Interviewer: What surface does this nanobody cover?

Designer: A helix, the loop after it and a nearby strand on a catechol 2,3-dioxygenase-like lactoylglutathione lyase family enzyme. All structures and outcomes here are computed, with no experimental confirmation.

Interviewer: The target sequence is: MSRLTLTGVNIGAPDPHALAAFYAALLGWEISREEEHDVYLSPPDGGPRTLSFQREEGFRPPVWPARPGGQQMMMHLEVMVDDLEAAVARAVSLGATVADFQPQDDVRVCLDPAGHPFCLWLGELSA

The starting nanobody, numbered sequentially rather than by an antibody scheme, is: DVQLVESGGGLVQPGGSLRLSCAASESISSWYLVAWYRQGPGEQRELVAVIFSSGKTYYADSVKGRFTISRDNAKNMVYLLMSNLRPEDTAVYYCNRDRPEPWGQGTQVTVSS

Structure prediction before any mutation:
């Protein structure tokens, strides 16, 4: 029986280096590998799971909520935070913007520098 | 499109004060946040201060304790009160909101003896 382990998520971008730098600063993660068209981030405490960023030719920023003719978001990152406004200020200071549509009070949908929506959500993880 | 007009910059001595203003072409009462940014010569634009619709504020470490952001929703104005100014505060200052709007021309602040 083959063992399957989820090792990461890859995100397309027109400039994977710039986008990786944004998420490294946002999450406090480290650039663990940097190549011409690909950049990898790893959590500072180890583990096999990474975020990676790949140059995407013909990249179109997602449109969220979805509209006819617009690039669909498809997938997005969710980042748990303990202070929503402080987290938004941090994200904006690093180059994010805040999306127009916000359907939940305990979530803020932001756009990263490449235009991908991602969520900051107010919560606590159970132990 | 929303127009943002920055004003109130000028030449000031170190230790001096200025109040910057940001006038919006529409009501700002529904804006989740408004922020001031600055850009020095050859530098990237950096966030200086944020004010949320809740009234909470956040400041870059370099200006904390010296700058105060405020908003007047009735007048569609956002302000940045700068005190104890230093030469490194020299920059063009811009305002913007939570979603991207076209940047204004900014207002130049120059701190020099």
């Amino acid at each position: 029986m083959s063992r399957l382990t989820l090792t990461g998520v890859n995100i397309g971008a027109p400039d994977p280096h710039a986008l990786a730098a944004f998420y490294a600063a946002l999450l406090g993660w480290e650039i663990s590998r940097e190549e011409e068209h690909d950049v990898y981030l790893s959590p500072p405490d180890g583990g096999p799971r990474t975020l990676s960023f790949q140059r995407e030719e013909g990249f179109r920023p997602p449109v969220w909520p979805a509209r006819p003719g617009g690039q669909q978001m498809m997938m997005h990152l969710e980042v748990m935070v303990d202070d929503l406004e402080a987290a938004v200020a941090r994200a904006v200071s690093l180059g994010a913007t805040v999306a127009d549509f916000q359907p939940q009070d305990d979530v803020r949908v932001c756009l990263d520098p490449a235009g991908h929506p991602f969520c900051l959500w107010l919560g606590e993880l159970s132990a | 499109d929303v127009q943002l007009v920055e004003s109130g910059g000028g030449l000031v001595q170190p230790g001096g004060s200025l109040r910057l203003s940001c006038a919006a072409s529409e009501s700002i009462s529904s804006w989740y946040l408004v922020a001031w940014y600055r850009q020095g010569p050859g530098e990237q634009r950096e966030l200086v201060a944020v004010i949320f619709s809740s009234g909470k504020t956040y400041y870059a470490d370099s200006v904390k304790g010296r700058f105060t952001i405020s908003r007047d929703n009735a007048k569609n104005m956002v302000y940045l009160l700068m005190s104890n100014l230093r030469p490194e505060d020299t920059a063009v200052y811009y305002c913007n909101r939570d979603r991207p709007e076209p940047w204004g021309q900014g207002t130049q602040v120059t701190v020099s003896s």

What does Tyr58Lys do in CDR2?

Designer: It is predicted to be neutral, so the starting design remains the incumbent. Tyrosine rests on target Ala89, whereas lysine forms a salt bridge with target Asp83. Binder Leu33 and Tyr37 gain helix contacts while Phe52 and Ser54 lose some, so the changes may cancel.

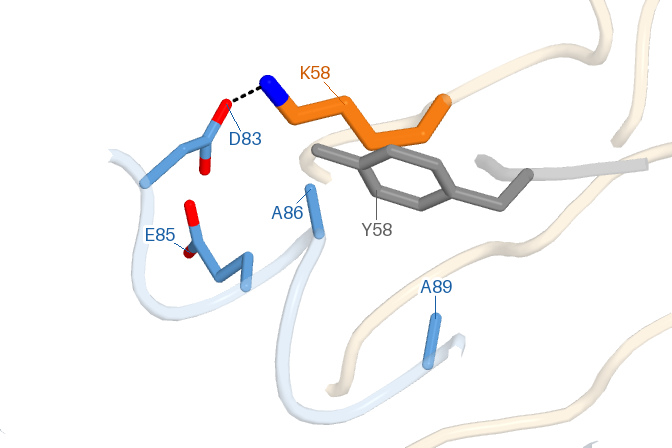
Tyr58Lys, with the old side chain gray, the new one orange, and target Asp83, Glu85 and Ala89 blue. In every panel, a dashed line is a polar contact in that particular model; the discussion ignores those that don't recur across predictions.

Interviewer: And Tyr32Glu, in CDR1?

Designer: A large predicted loss. Tyrosine lies against target Val88 and Arg108, hydrogen bonding to the arginine, while the variant cannot be placed reliably. Glutamate could pair with arginine in principle, but charge apparently cannot replace the ring's packing.

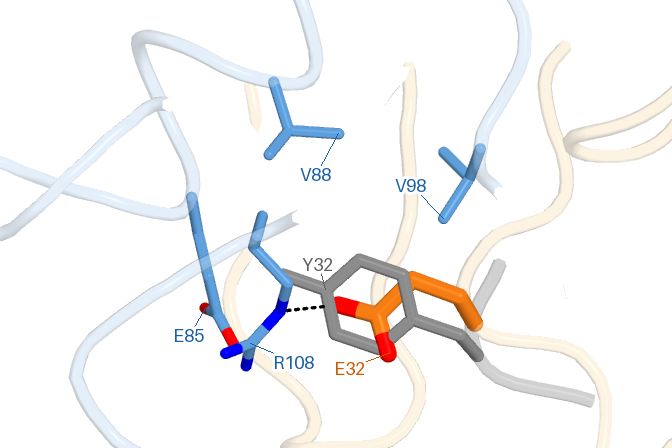
Tyr32Glu beside target Val88 and Arg108.

Interviewer: What about Phe52Leu, in CDR2?

Designer: It is predicted to be very damaging, leaving no clear binding position. Phenylalanine spans Glu85, Val88 and Ala89 on the target helix. Leucine is also hydrophobic, so the broad, flat ring probably matters.

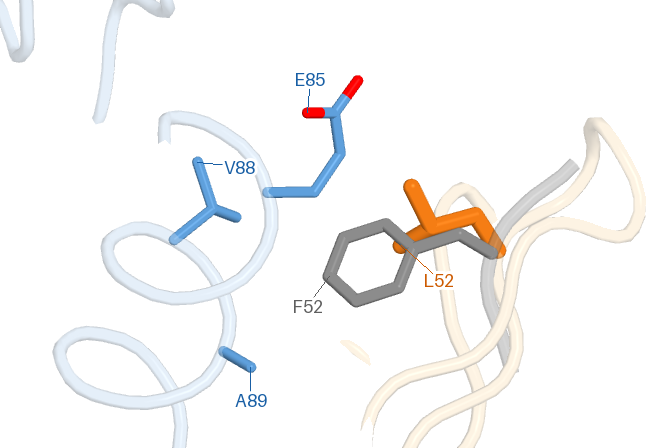
Phe52Leu with target Glu85, Val88 and Ala89.

Interviewer: Ser54Asn, in the same loop?

Designer: It is predicted to be tolerated, without benefit, so serine stays. Both side chains hydrogen bond to target Glu85, which may explain the tie.

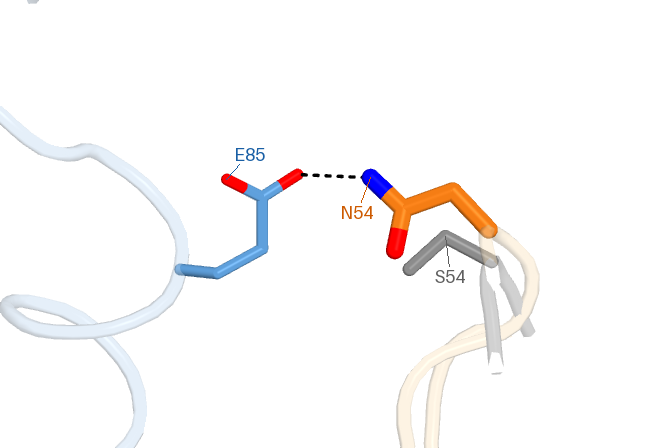
Ser54Asn next to target Glu85.

Interviewer: How about Lys56Leu in CDR2 with Pro100His in CDR3?

Designer: The pair is predicted to destabilize the complex greatly, and its contacts are uncertain. In the incumbent, lysine forms a salt bridge with target Glu85 and proline touches target Thr97. Leucine cannot keep that bridge, but either edit could be responsible.

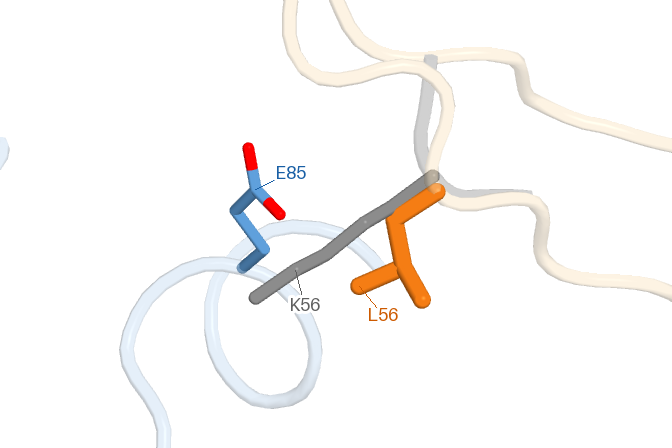
Lys56Leu beside target Glu85.

Interviewer: What happens with Asp98Tyr, in CDR3?

Designer: The variant is predicted to bind far more weakly, with no dependable placement. Aspartate sits against target Val98, and their backbones share a hydrogen bond. A bulky ring may prevent that close approach.

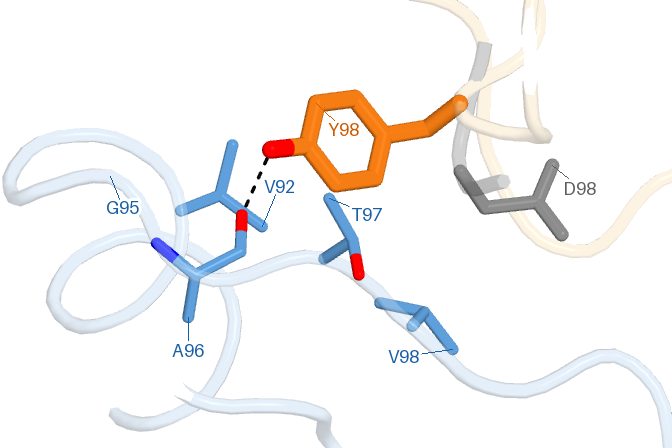
Asp98Tyr with target Val92, Ala96 and Val98.

Interviewer: And Asp98His together with its neighbor, Arg99Tyr?

Designer: A large predicted loss, with no trustworthy arrangement. Tyrosine cannot reproduce arginine's salt bridge to target Asp100, and histidine may disturb the pairing with target Val98. This variant cannot separate those effects.

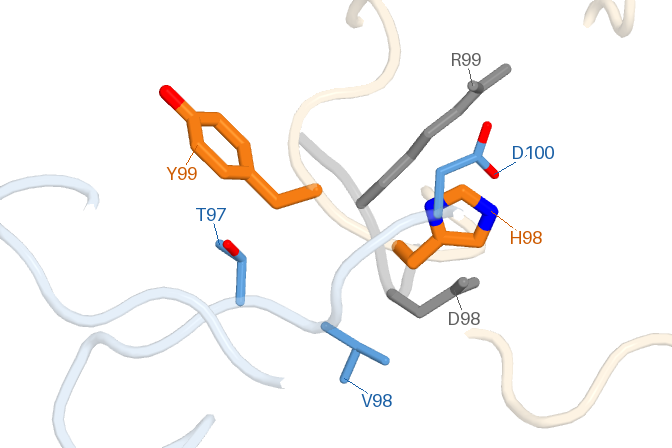
Asp98His and Arg99Tyr near target Thr97, Val98 and Asp100.

Interviewer: Asp98His alone?

Designer: It is predicted to be strongly deleterious, so this edit suffices for a loss even with binder Arg99 intact. The new contacts are unclear, but a ring again seems to fit poorly beside target Val98.

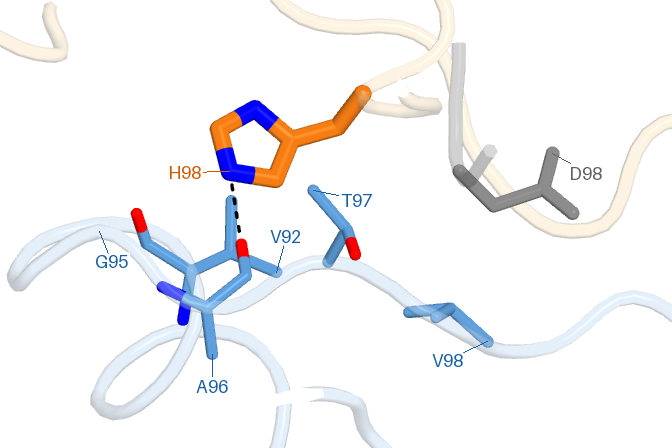
Asp98His with target Val92, Thr97 and Val98.

Interviewer: What about Tyr58Asn with Arg99Tyr?

Designer: They are predicted to be very damaging, and the binder finds no settled position. The original residues contact target Ala89 and Asp100, respectively. Since position 58 tolerates lysine, Arg99Tyr is a plausible cause, but neither edit is isolated.

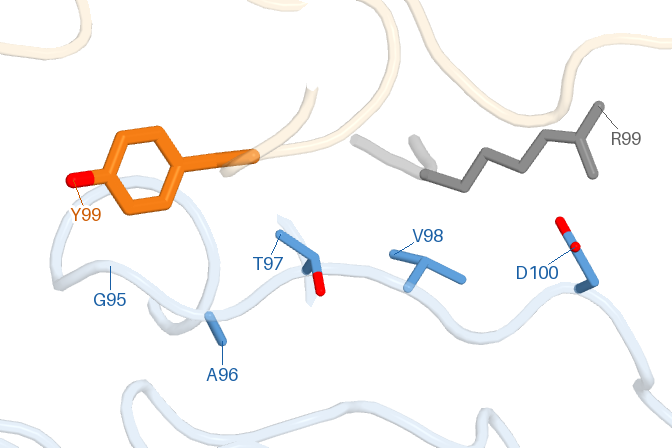
Arg99Tyr, laid onto the earlier design's pose, near target Thr97, Val98 and Asp100.

Interviewer: Back in CDR1, how does Tyr32Asn fare?

Designer: It is predicted to bind much more weakly, without a reliable fit. Asparagine can hydrogen bond, but like glutamate it probably lacks the surface to cover target Val88 and Arg108.

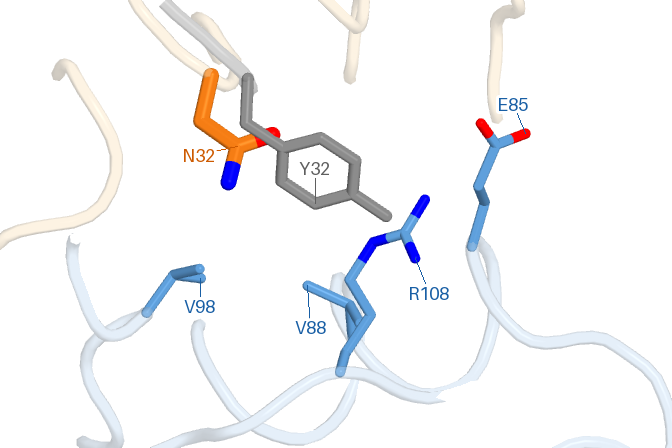
Tyr32Asn beside target Val88 and Arg108.

Interviewer: And Asp98Asn, in CDR3?

Designer: A predicted gain, making this the incumbent. Where aspartate contacts only target Val98, asparagine lies against Val92 and Thr97 and hydrogen bonds to the backbone of Ala96 and Val98. Its amide is similar in size but can donate hydrogen bonds, which likely suits exposed backbone. Elsewhere, binder Leu47 reaches target Val92 and binder Lys56 bridges to target Asp83, while binder Arg99 and Pro100 lose packing.

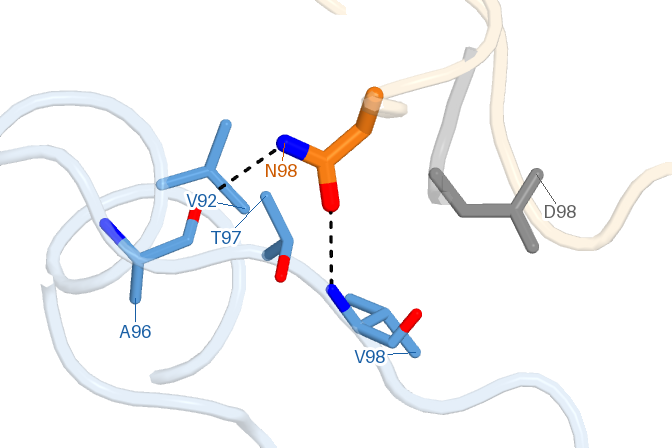
Asp98Asn with target Val92, Ala96, Thr97 and Val98.

Interviewer: From there, Asn98Phe?

Designer: It is predicted to destabilize the complex severely, leaving the placement unresolved. Phenylalanine's side chain cannot hydrogen bond to the target loop and, like tyrosine and histidine, may be too bulky.

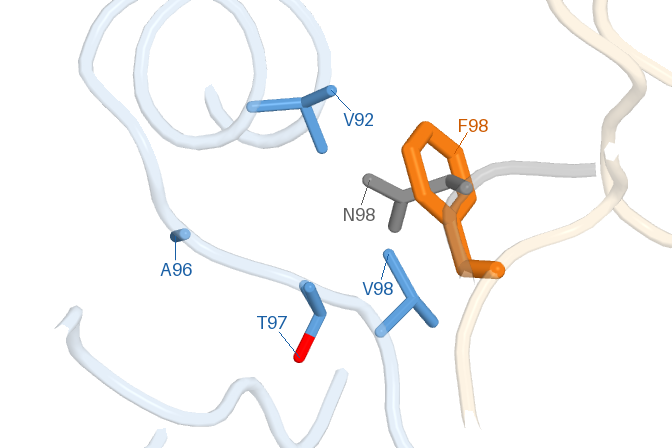
Asn98Phe near target Val92, Ala96 and Val98.

Interviewer: What does Tyr32Arg with Tyr58Asn give?

Designer: A large predicted loss, with no credible new interface. In the incumbent, Tyr32 rests on target Val98 and Arg108, and Tyr58 on target Ala89. The two arginines might repel, though both rings disappear together and neither edit can be singled out.

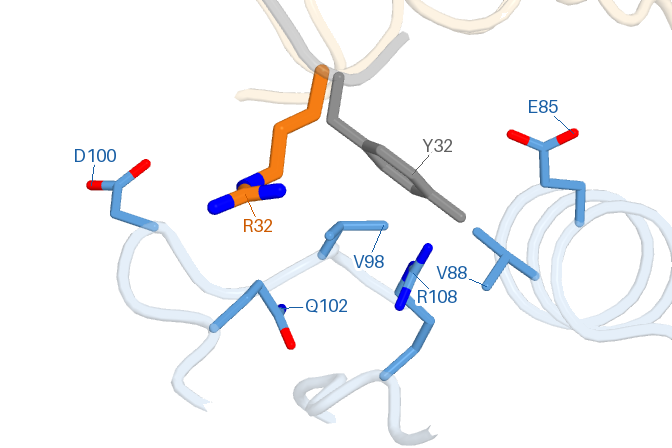
Tyr32Arg with target Val98, Asp100 and Arg108.

Interviewer: And Tyr32Gly with Ser54Gly?

Designer: That is predicted to be highly deleterious, and the geometry is uncertain. The glycines remove the ring against target Val98 and Arg108 and the hydroxyl near target Glu85. Losing the ring would fit the earlier results, but Ser54Gly may contribute.

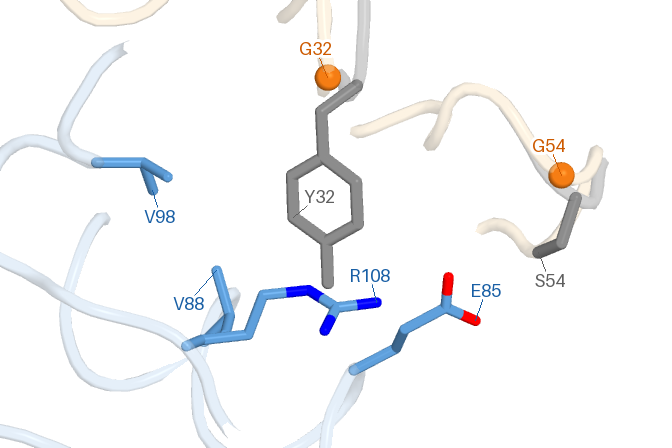
Tyr32Gly and Ser54Gly near target Glu85, Val98 and Arg108.

Interviewer: How about Lys56Arg with Arg99Asn?

Designer: The pair is predicted to be advantageous, and both edits join the incumbent. Lysine bridges only to target Asp83, whereas arginine's broader charged group bridges to Asp83 and Glu85. At binder position 99, a hydrogen bond replaces the salt bridge to target Asp100. Binder Tyr32 also regains target Val88, and binder Asn98 pairs backbones with target Val98. Neither edit can claim the credit alone.

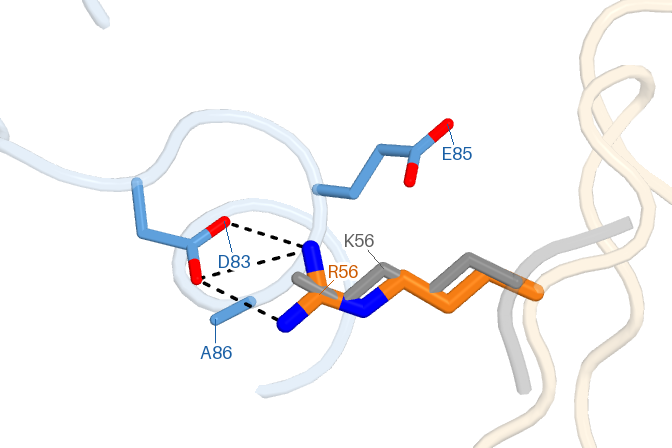
Lys56Arg beside target Asp83, Glu85 and Ala86.

Interviewer: What about Pro100Ser, in CDR3?

Designer: It is predicted to stabilize the complex and is carried forward. Proline only grazes target Thr97 and Leu111, while serine settles against Thr97. Binder Leu33 and Asn98 gain packing with target Val98, and binder Tyr37 with target Val92, although Asn98 gives up target Val92, Ala96 and Thr97. Removing proline's backbone constraint may let CDR3 reseat itself.

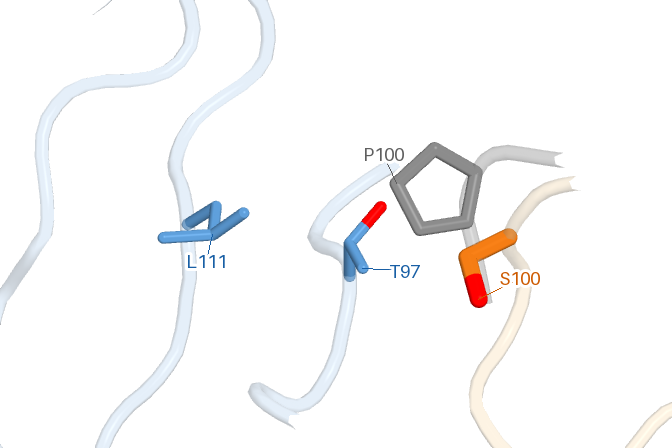
Pro100Ser with target Thr97 and Leu111.

Interviewer: And Asn99Ser, next door?

Designer: A predicted loss, so asparagine stays. In the incumbent it now touches target Val92 and hydrogen bonds to the Ala96 backbone, with a backbone hydrogen bond to Thr97 too. Serine merely rests on Thr97, and binder Leu33 loses target Val98. Serine is probably too short to fill the role.

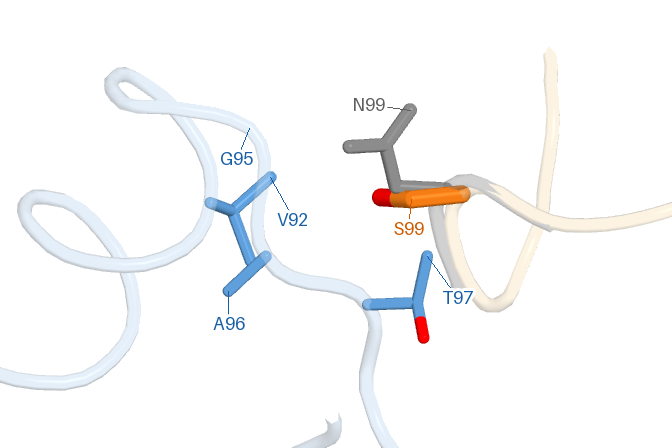
Asn99Ser near target Val92, Ala96 and Thr97.

Interviewer: What does Phe52Ser do in CDR2?

Designer: It is predicted to be very damaging, with no well-defined complex. A small polar side chain presumably cannot cover target Glu85, Val88 and Ala89 as the ring does, consistent with the leucine result.

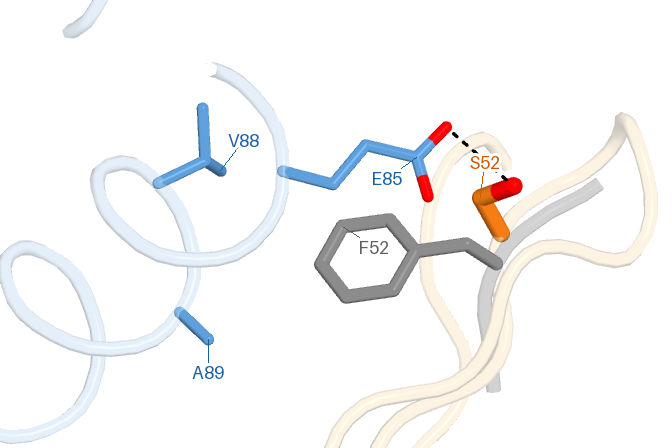
Phe52Ser with target Glu85, Val88 and Ala89.

Interviewer: Where does that leave the design?

Designer: The best design carries Lys56Arg, Asp98Asn, Arg99Asn and Pro100Ser. It is a large predicted gain over the start, with a confidently modelled interface. Its sequence is: DVQLVESGGGLVQPGGSLRLSCAASESISSWYLVAWYRQGPGEQRELVAVIFSSGRTYYADSVKGRFTISRDNAKNMVYLLMSNLRPEDTAVYYCNRNNSEPWGQGTQVTVSS

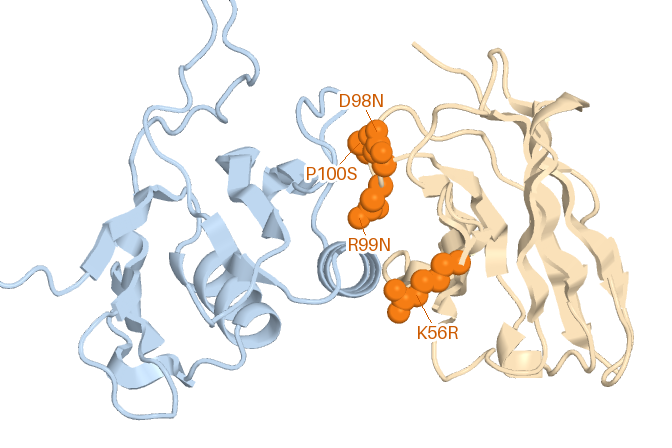
The final complex, target pale blue and binder pale orange, with side chains that differ from the start as orange spheres.

Interviewer: What does this target want from a binder?

Designer: The predictions favor aromatic rings at binder positions 32 and 52, with tyrosine against target Val88 and Arg108 and phenylalanine across the helix. Binder Leu33, Tyr37 and Leu47 add packing around target Val92, Ser93 and Val98. The target's acidic Asp83 and Glu85 appear to suit a positive residue at binder position 56 and a hydrogen bond donor at 54, while 58 accepts tyrosine or lysine.

Along the target loop, they favor compact, uncharged polar residues in CDR3: asparagines at 98 and 99 to hydrogen bond with the target backbone, and serine at 100. They argue against removing the ring at 32 or 52, putting a ring at 98, or shortening 99 to serine.